Biochemist: The target is phosphoribosyl-AMP cyclohydrolase from bacteria: MISEQEVLEAQKEWAYHIINIGKLYLKKGNYKAEAKNFVSNLYAYEISNVLFKPTLGSKKQFRYDFEDALSYFIGGSVKEDKGFAIKPWKQIRFGQRKFIILEQIALVMGNYYFLETGQKKEIKVEYTFGYIKNNSGKLLINLHHSSLPYKNDFIN

The starting antibody Fv is: VH: QVQLQQSGAELARPGASVKLSCKASGYTLTSDNLNWVKQRTGQGLEWIGEILILFGTTYYNEKFKGKATLTADKSSSTAYMQLSSLTSEDSAVYFCTRWRVVFDPGDEPFDYWGQGTLVTVSA VL: QAVVTQESALTTSPGETVTLTCRSSTGADITKFFANWVQEKPDHLFTGLIGGTNNRVPGVPARFSGSLIGDKAALTITGAQTEDEAIYFCALDDLVTWVFGGGTKLTVL

Backbone model:
Amino acid sequence: MISEQEVLEAQKEWAYHIINIGKLYLKKGNYKAEAKNFVSNLYAYEISNVLFKPTLGSKKQFRYDFEDALSYFIGGSVKEDKGFAIKPWKQIRFGQRKFIILEQIALVMGNYYFLETGQKKEIKVEYTFGYIKNNSGKLLINLHHSSLPYKNDFIN
Amino acid sequence: QVQLQQSGAELARPGASVKLSCKASGYTLTSDNLNWVKQRTGQGLEWIGEILILFGTTYYNEKFKGKATLTADKSSSTAYMQLSSLTSEDSAVYFCTRWRVVFDPGDEPFDYWGQGTLVTVSA
Amino acid sequence: QAVVTQESALTTSPGETVTLTCRSSTGADITKFFANWVQEKPDHLFTGLIGGTNNRVPGVPARFSGSLIGDKAALTITGAQTEDEAIYFCALDDLVTWVFGGGTKLTVL
Repeated sequence: MISEQEVLEAQKEWAYHIINIGKLYLKKGNYKAEAKNFVSNLYAYEISNVLFKPTLGSKKQFRYDFEDALSYFIGGSVKEDKGFAIKPWKQIRFGQRKFIILEQIALVMGNYYFLETGQKKEIKVEYTFGYIKNNSGKLLINLHHSSLPYKNDFIN
Repeated sequence: QVQLQQSGAELARPGASVKLSCKASGYTLTSDNLNWVKQRTGQGLEWIGEILILFGTTYYNEKFKGKATLTADKSSSTAYMQLSSLTSEDSAVYFCTRWRVVFDPGDEPFDYWGQGTLVTVSA
Repeated sequence: QAVVTQESALTTSPGETVTLTCRSSTGADITKFFANWVQEKPDHLFTGLIGGTNNRVPGVPARFSGSLIGDKAALTITGAQTEDEAIYFCALDDLVTWVFGGGTKLTVL
């Protein structure tokens, strides 16, 4: 029912949307409309609960509804948000990943690496994505947990 | 394996339009950028613009705004470039090329250039 | 209105290491660009060599490598071969626009 190839393609689609929103932002195009389409078409907010903890959410850690998720990506309703997608990013690279594929749910965990415009080094980030299919058979995100790797700074 | 196959040579008169195609094979509808490049005889390369095939989003070199129009048909993995109001300065070889900004393990940064399409504009 | 500058011509010999360079004429920070390298052989035969500054395109021989050196992007051919005689174009890409250099004619004698 769900294949690993379908999950790989869904992850690439997510990454291309992030880069494209940033390109529209730089070109002074309608990046807000693109971001709304991105969240509505790739995240399952219209058909299920979505468990979203983005890396940069600190005070409002969890983005349980559409507007809070949108604010994370482009800024807006949540005060702390600077807009993750309008950083912008010039490259996204996926590392090795592992899957749990069930009949109606897929989970995938691994690293993605983000390269900011004007930087030489990538930022390593951890993710877990969960997917369900909508009525047309498209994979939608119903779980997205994203974090930086642990650093010993908290121990010292 | 990714290949880019371009449409055949075009002979056109000044003021006409031509539509060039670039068909990707060896992959499904891609998340990559497809770029178009112009080469006139005895001159270097000029970037015309790019299209994100999945979304149809386009970006143009300012020099080519109004001259070139980029479109795509994601169901056939085919991109198009229409050149309008042709003049002798539009006589050139036009290439499509693939760029990659999203990578999986084992992915390479570029795939290939198309073989080029000669456009000749003559009275 | 950035101009991309490359050497107009370089000469090397089989087995030698040669480095071609590419820079923005405005002196902009090279880390703000991806540098891409393309080889042109006779009859307009273009082959992509390096993308994203340092990533070799599949099928390109290992003797080709890309890097940043100082304020320039560089294409290095380690152990040049006679078939490497070609014109090499660099393109600088800042995700908004990209601009080709004029090309470097490499002669291998």

Structural biologist: Every structure and every effect on binding here comes from computation rather than experiment.

Biochemist: Numbering sequentially along each chain, is the antibody predicted to bind better with heavy Val102Tyr?

Structural biologist: No, far worse. In the parent, this CDR-H3 valine nestles against target Lys12, Ala15 and Tyr16 on a helix and Phe94 on a strand. The variant has no reliable pose, but a tyrosine ring is probably too large for that space.

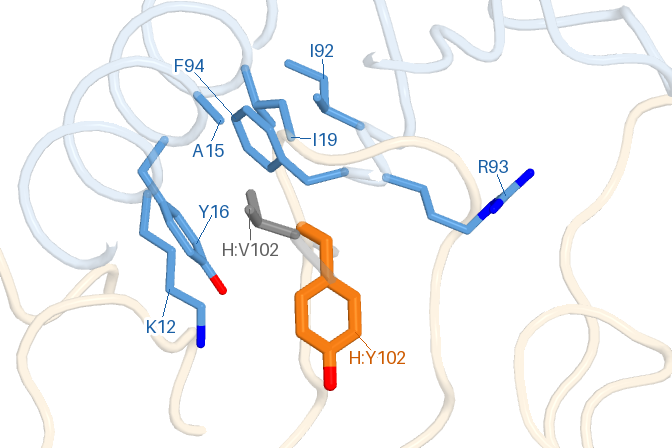
Heavy Val102Tyr overlaid on the parent's pose near target Ala15, Tyr16 and Phe94, with the old side chain gray, the new one orange and target residues blue. Only one of the repeated predictions is pictured each time, with dashes for its possible hydrogen bonds; the discussion ignores those that don't recur across predictions.

Biochemist: Would ordering heavy Ser31Ile, Asn33Asp and Phe103Leu together give me a better binder?

Structural biologist: No, a predicted equivalent, so the parent stays. In CDR-H1, Ile31 keeps the backbone hydrogen bond to target Tyr16 and adds packing there and on Lys12, while Asp33 forms a salt bridge with target Lys23. Leu103 in CDR-H3 preserves the phenylalanine's contacts. The extra interactions bring no net gain.

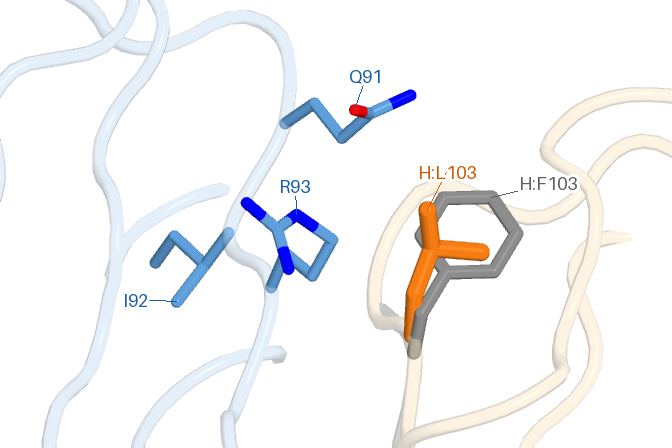
Heavy Phe103Leu beside target Gln91, Ile92 and Arg93.

Biochemist: For heavy Val102Trp with light Thr31Gln and Leu95Glu, which way does binding move?

Structural biologist: Sharply downward, in the prediction. In the parent, light Thr31 hydrogen-bonds through its backbone to target Lys90, and light Leu95 rests against that lysine. The variant cannot be placed confidently and the effects are inseparable, though tryptophan at heavy 102 plausibly crowds the site as tyrosine would.

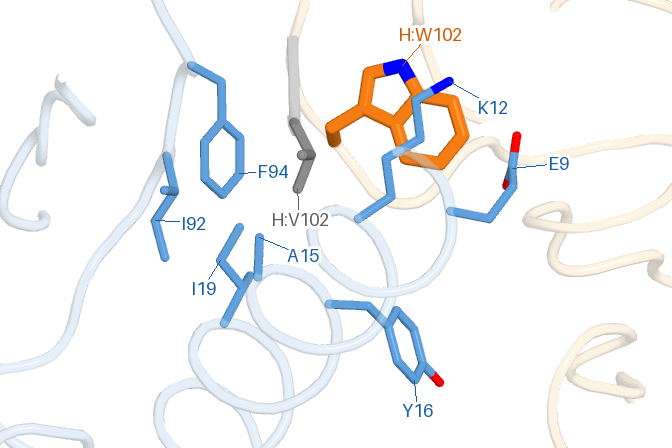
Heavy Val102Trp among target Lys12, Ala15, Tyr16 and Phe94.

Biochemist: Give a verdict on heavy Leu54Met, Phe55Gln and Pro105Ser: tighter, looser or the same?

Structural biologist: Much looser, as modelled. In the parent's CDR-H2, Leu54 contacts target Glu13, and Phe55 covers target Tyr16, His17 and Asn20. Pro105 in CDR-H3 lies along target Phe94 to Gln96. Losing an aromatic face or proline's rigidity could hurt, but no dependable pose emerges, and no single substitution can be blamed.

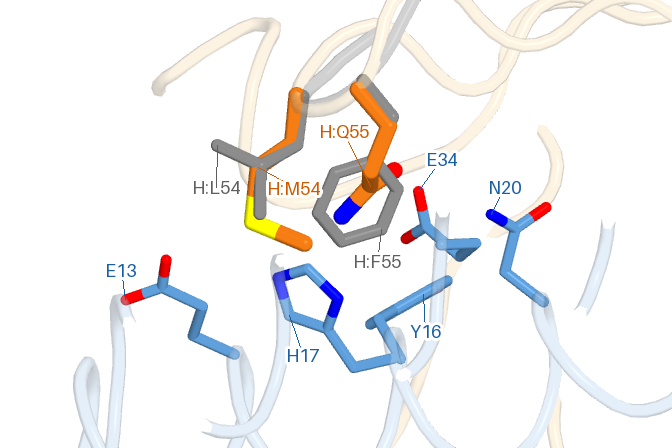
Heavy Phe55Gln and Leu54Met overlaid on the parent's pose near target Glu13, Tyr16, His17 and Asn20.

Biochemist: How would you classify the effect of heavy Ser31His and Asp107Ser with light Val96Leu?

Structural biologist: Predicted binding is decreased. The parent has heavy Ser31 bonded to target Tyr16, heavy Asp107 paired with target Lys12, and light Val96 against target Leu26 and Lys27. Serine cannot replace that salt bridge, which may matter, but three things change at once and the new pose is uncertain.

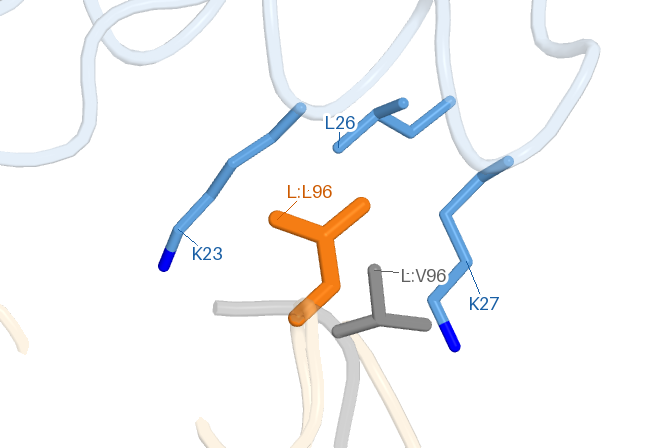
Light Val96Leu overlaid on the parent's pose near target Lys23, Leu26 and Lys27.

Biochemist: Does heavy Gly106Asn do anything to binding at all?

Structural biologist: Yes, it is predicted to weaken it in this parent. This CDR-H3 glycine has no consistent contact with the target, and the variant's placement is unreliable, so contacts offer no explanation.

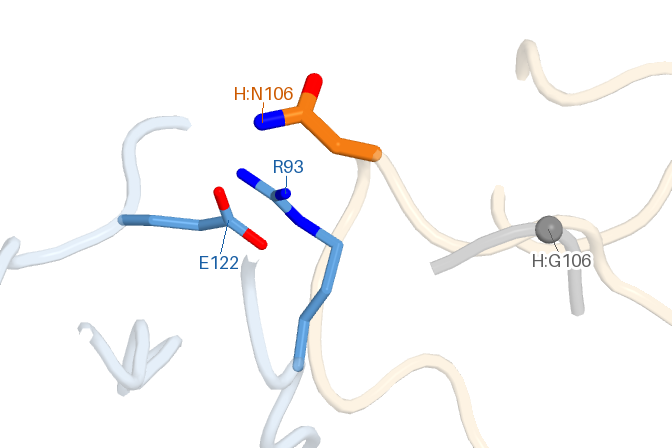
Heavy Gly106Asn overlaid on the parent's pose, with target Arg93 and Glu122.

Biochemist: Is binding expected to be better with heavy Asp32Tyr?

Structural biologist: No, the prediction is worse. This CDR-H1 aspartate hydrogen-bonds to target Tyr16 through its backbone. Tyrosine could do that too, so its bulk may disturb the loop, though there is no trustworthy pose to check.

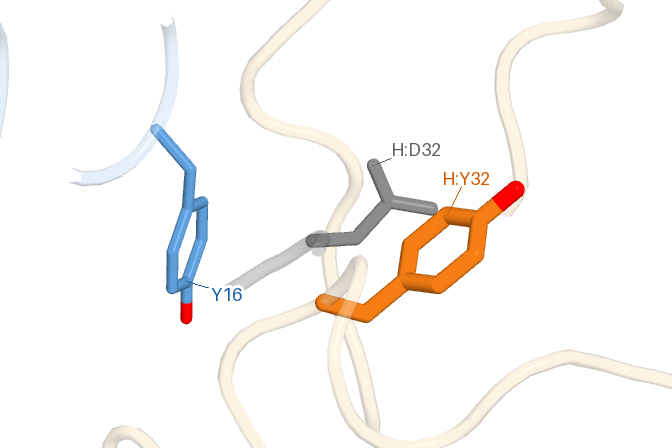
Heavy Asp32Tyr beside target Tyr16.

Biochemist: Would heavy Phe103Leu alone give me a better binder?

Structural biologist: Yes, a better one by prediction, and it becomes the parent. Both side chains lie against target Gln91 and Arg93, while the backbone pairs with target Ile92 and Phe94 like an added strand. The unchanged contacts don't explain the gain, though leucine may fit more easily. Heavy Ser31Ile and Asn33Asp, between them, apparently cancel this benefit in the earlier combination.

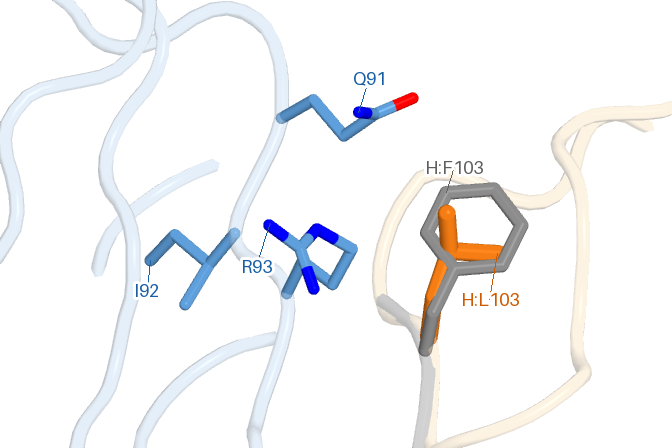
Heavy Phe103Leu with target Gln91, Ile92 and Arg93.

Biochemist: Which direction does binding take with heavy Ser31Tyr and Thr58Ala plus light Val96Ile?

Structural biologist: Upward: computed binding improves, and all three carry forward. Heavy Tyr31 trades the backbone hydrogen bond for packing across target Glu9, Lys12, Glu13 and Tyr16, a helix face that could suit a broad ring. Light Ile96 in CDR-L3 stays against target Leu26, and its backbone now bonds to Lys27. Heavy 58 makes no lasting contact either way.

Nearby, heavy Asn33 and the heavy Leu54 backbone gain hydrogen bonds to target Asn20 and Tyr16 respectively, and heavy Phe55 reaches target Leu24. The credit belongs to the set.

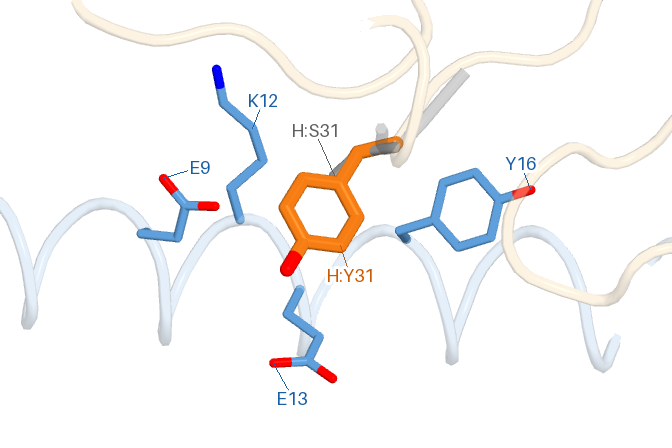
Heavy Ser31Tyr against target Glu9, Lys12, Glu13 and Tyr16.

Biochemist: What is the verdict on light Asp93Thr?

Structural biologist: About the same predicted binding, so Asp93 stays. Neither residue at this CDR-L3 position holds a contact with the target, which may be why removing the charge matters little.

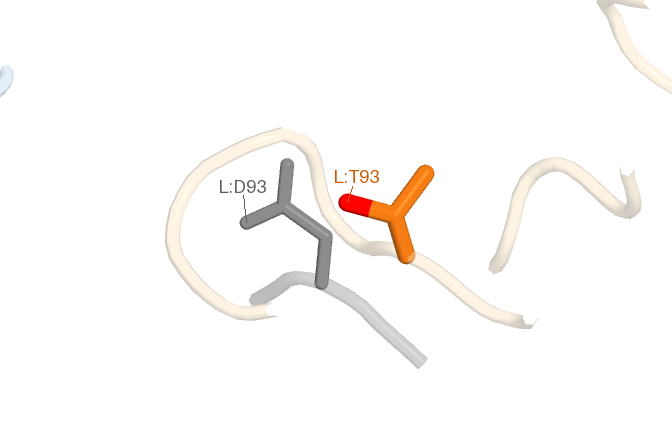
Light Asp93Thr, with no target residue close enough to draw.

Biochemist: Is binding increased, decreased or unchanged with heavy Val101Phe?

Structural biologist: Essentially unchanged in the model, and valine stays. This CDR-H3 position keeps its backbone pairing with target Ile92 but loses its packing on target Ile19. Other contacts reshuffle: heavy Asp32 regains its bond to target Tyr16, while heavy Asn33 loses its bond to target Asn20. The gains and losses seem to balance.

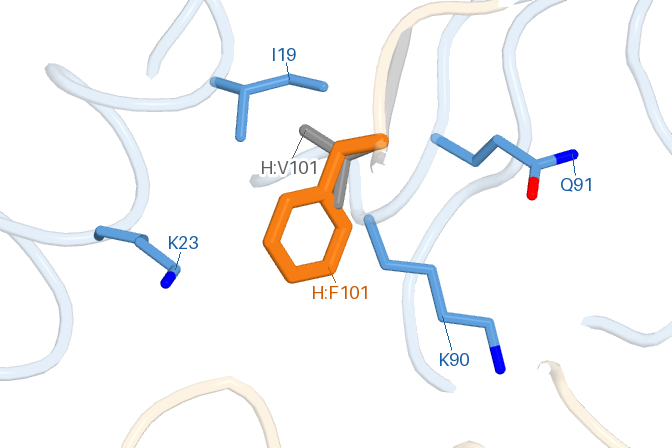
Heavy Val101Phe near target Ile19, Lys23, Lys90 and Gln91.

Biochemist: Does heavy Gly106Asn do anything in the current parent?

Structural biologist: Yes, it greatly strengthens predicted binding, and it is kept. Like glycine, the asparagine has no steady target contact. Elsewhere, salt bridges form from heavy Glu50 to target Lys27 and from heavy Asp107 to target Lys12, and the light Phe33 backbone bonds to target Lys90. Heavy Tyr31 and Val102 lose packing on target Lys12, as does heavy Pro105 on target Gly95.

Asparagine may act by reshaping CDR-H3. Since it scores worse in the starting design, its benefit appears to depend on the substitutions adopted since.

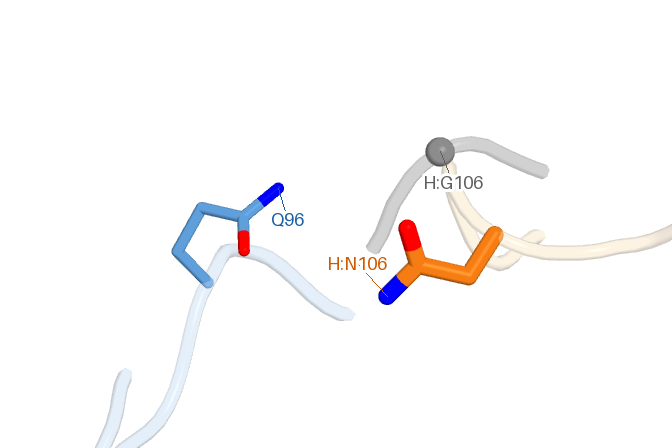
Heavy Gly106Asn near target Gln96, with the earlier binder overlaid on the new pose.

Biochemist: Does the model show better binding with heavy Pro105Val?

Structural biologist: No, worse, so proline stays. It only grazes target Phe94 and Gln96 in this parent, whereas valine, with a free backbone NH, hydrogen-bonds to the Phe94 backbone and packs against Gly95 and Gln96. The light chain also gains some packing. However, heavy Arg100 comes close to the like-charged target Lys12, and heavy Glu50 loses its salt bridge to target Lys27. Proline may hold the loop in a shape that suits those charges.

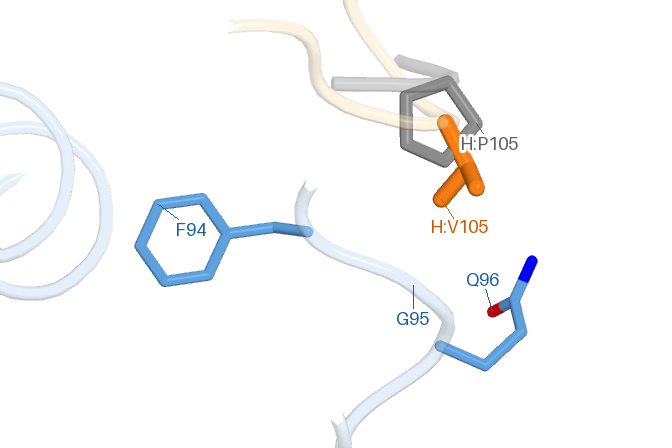
Heavy Pro105Val alongside target Phe94, Gly95 and Gln96.

Biochemist: Would ordering heavy Thr57Asn give me a better binder?

Structural biologist: No, a far worse one is predicted. This CDR-H2 threonine just brushes target Leu24, and asparagine just brushes target Glu34, while heavy Leu52 gains packing on target Asn20. Such small shifts don't account for so large a drop.

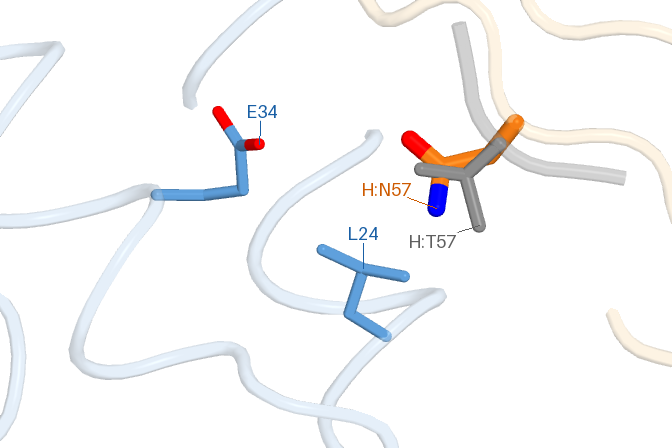
Heavy Thr57Asn near target Leu24 and Glu34.

Biochemist: Which design comes out best overall?

Structural biologist: The one with heavy Ser31Tyr, Thr58Ala, Phe103Leu and Gly106Asn plus light Val96Ile. It has a confidently modelled interface and far better predicted binding than the start.

Its sequence is: VH: QVQLQQSGAELARPGASVKLSCKASGYTLTYDNLNWVKQRTGQGLEWIGEILILFGTAYYNEKFKGKATLTADKSSSTAYMQLSSLTSEDSAVYFCTRWRVVLDPNDEPFDYWGQGTLVTVSA VL: QAVVTQESALTTSPGETVTLTCRSSTGADITKFFANWVQEKPDHLFTGLIGGTNNRVPGVPARFSGSLIGDKAALTITGAQTEDEAIYFCALDDLITWVFGGGTKLTVL

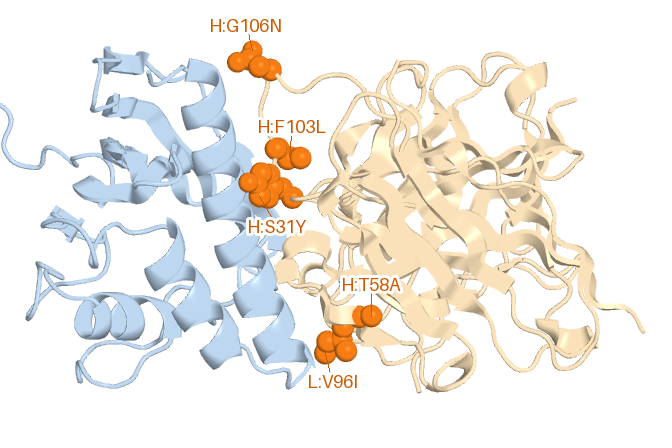
The whole final complex, with the target pale blue, the binder pale orange and side chains that differ from the start as orange spheres.

Biochemist: So what does this target want from a binder?

Structural biologist: The predictions favor a CDR-H3 whose backbone, at heavy 101 and 103, pairs with the target strand at Ile92 and Phe94. They favor compact valine at heavy 102 and leucine over phenylalanine at 103, while 101 also tolerates a ring. Proline at heavy 105 and, in the improved background, asparagine at 106 seem to help through loop shape.

Along the target helix, the best model uses aromatic and aliphatic packing: heavy Tyr31, Leu54 and Phe55 cover the stretch from Glu13 to Leu24, and light Leu95 and Ile96 meet Leu26. Acidic side chains answer the target's positive charges, with heavy Glu50 at Lys23 and Lys27, heavy Asp104 at Arg97, and heavy Asp107 at Lys12. Light CDR-L1 backbone bonds hold target Lys90. Many of these roles rest on the modelled contacts rather than on isolated substitutions.

The predictions argue against large rings at heavy 102, tyrosine at heavy 32, asparagine at heavy 57, and extra local contacts that come at the cost of a salt bridge or bring like charges together.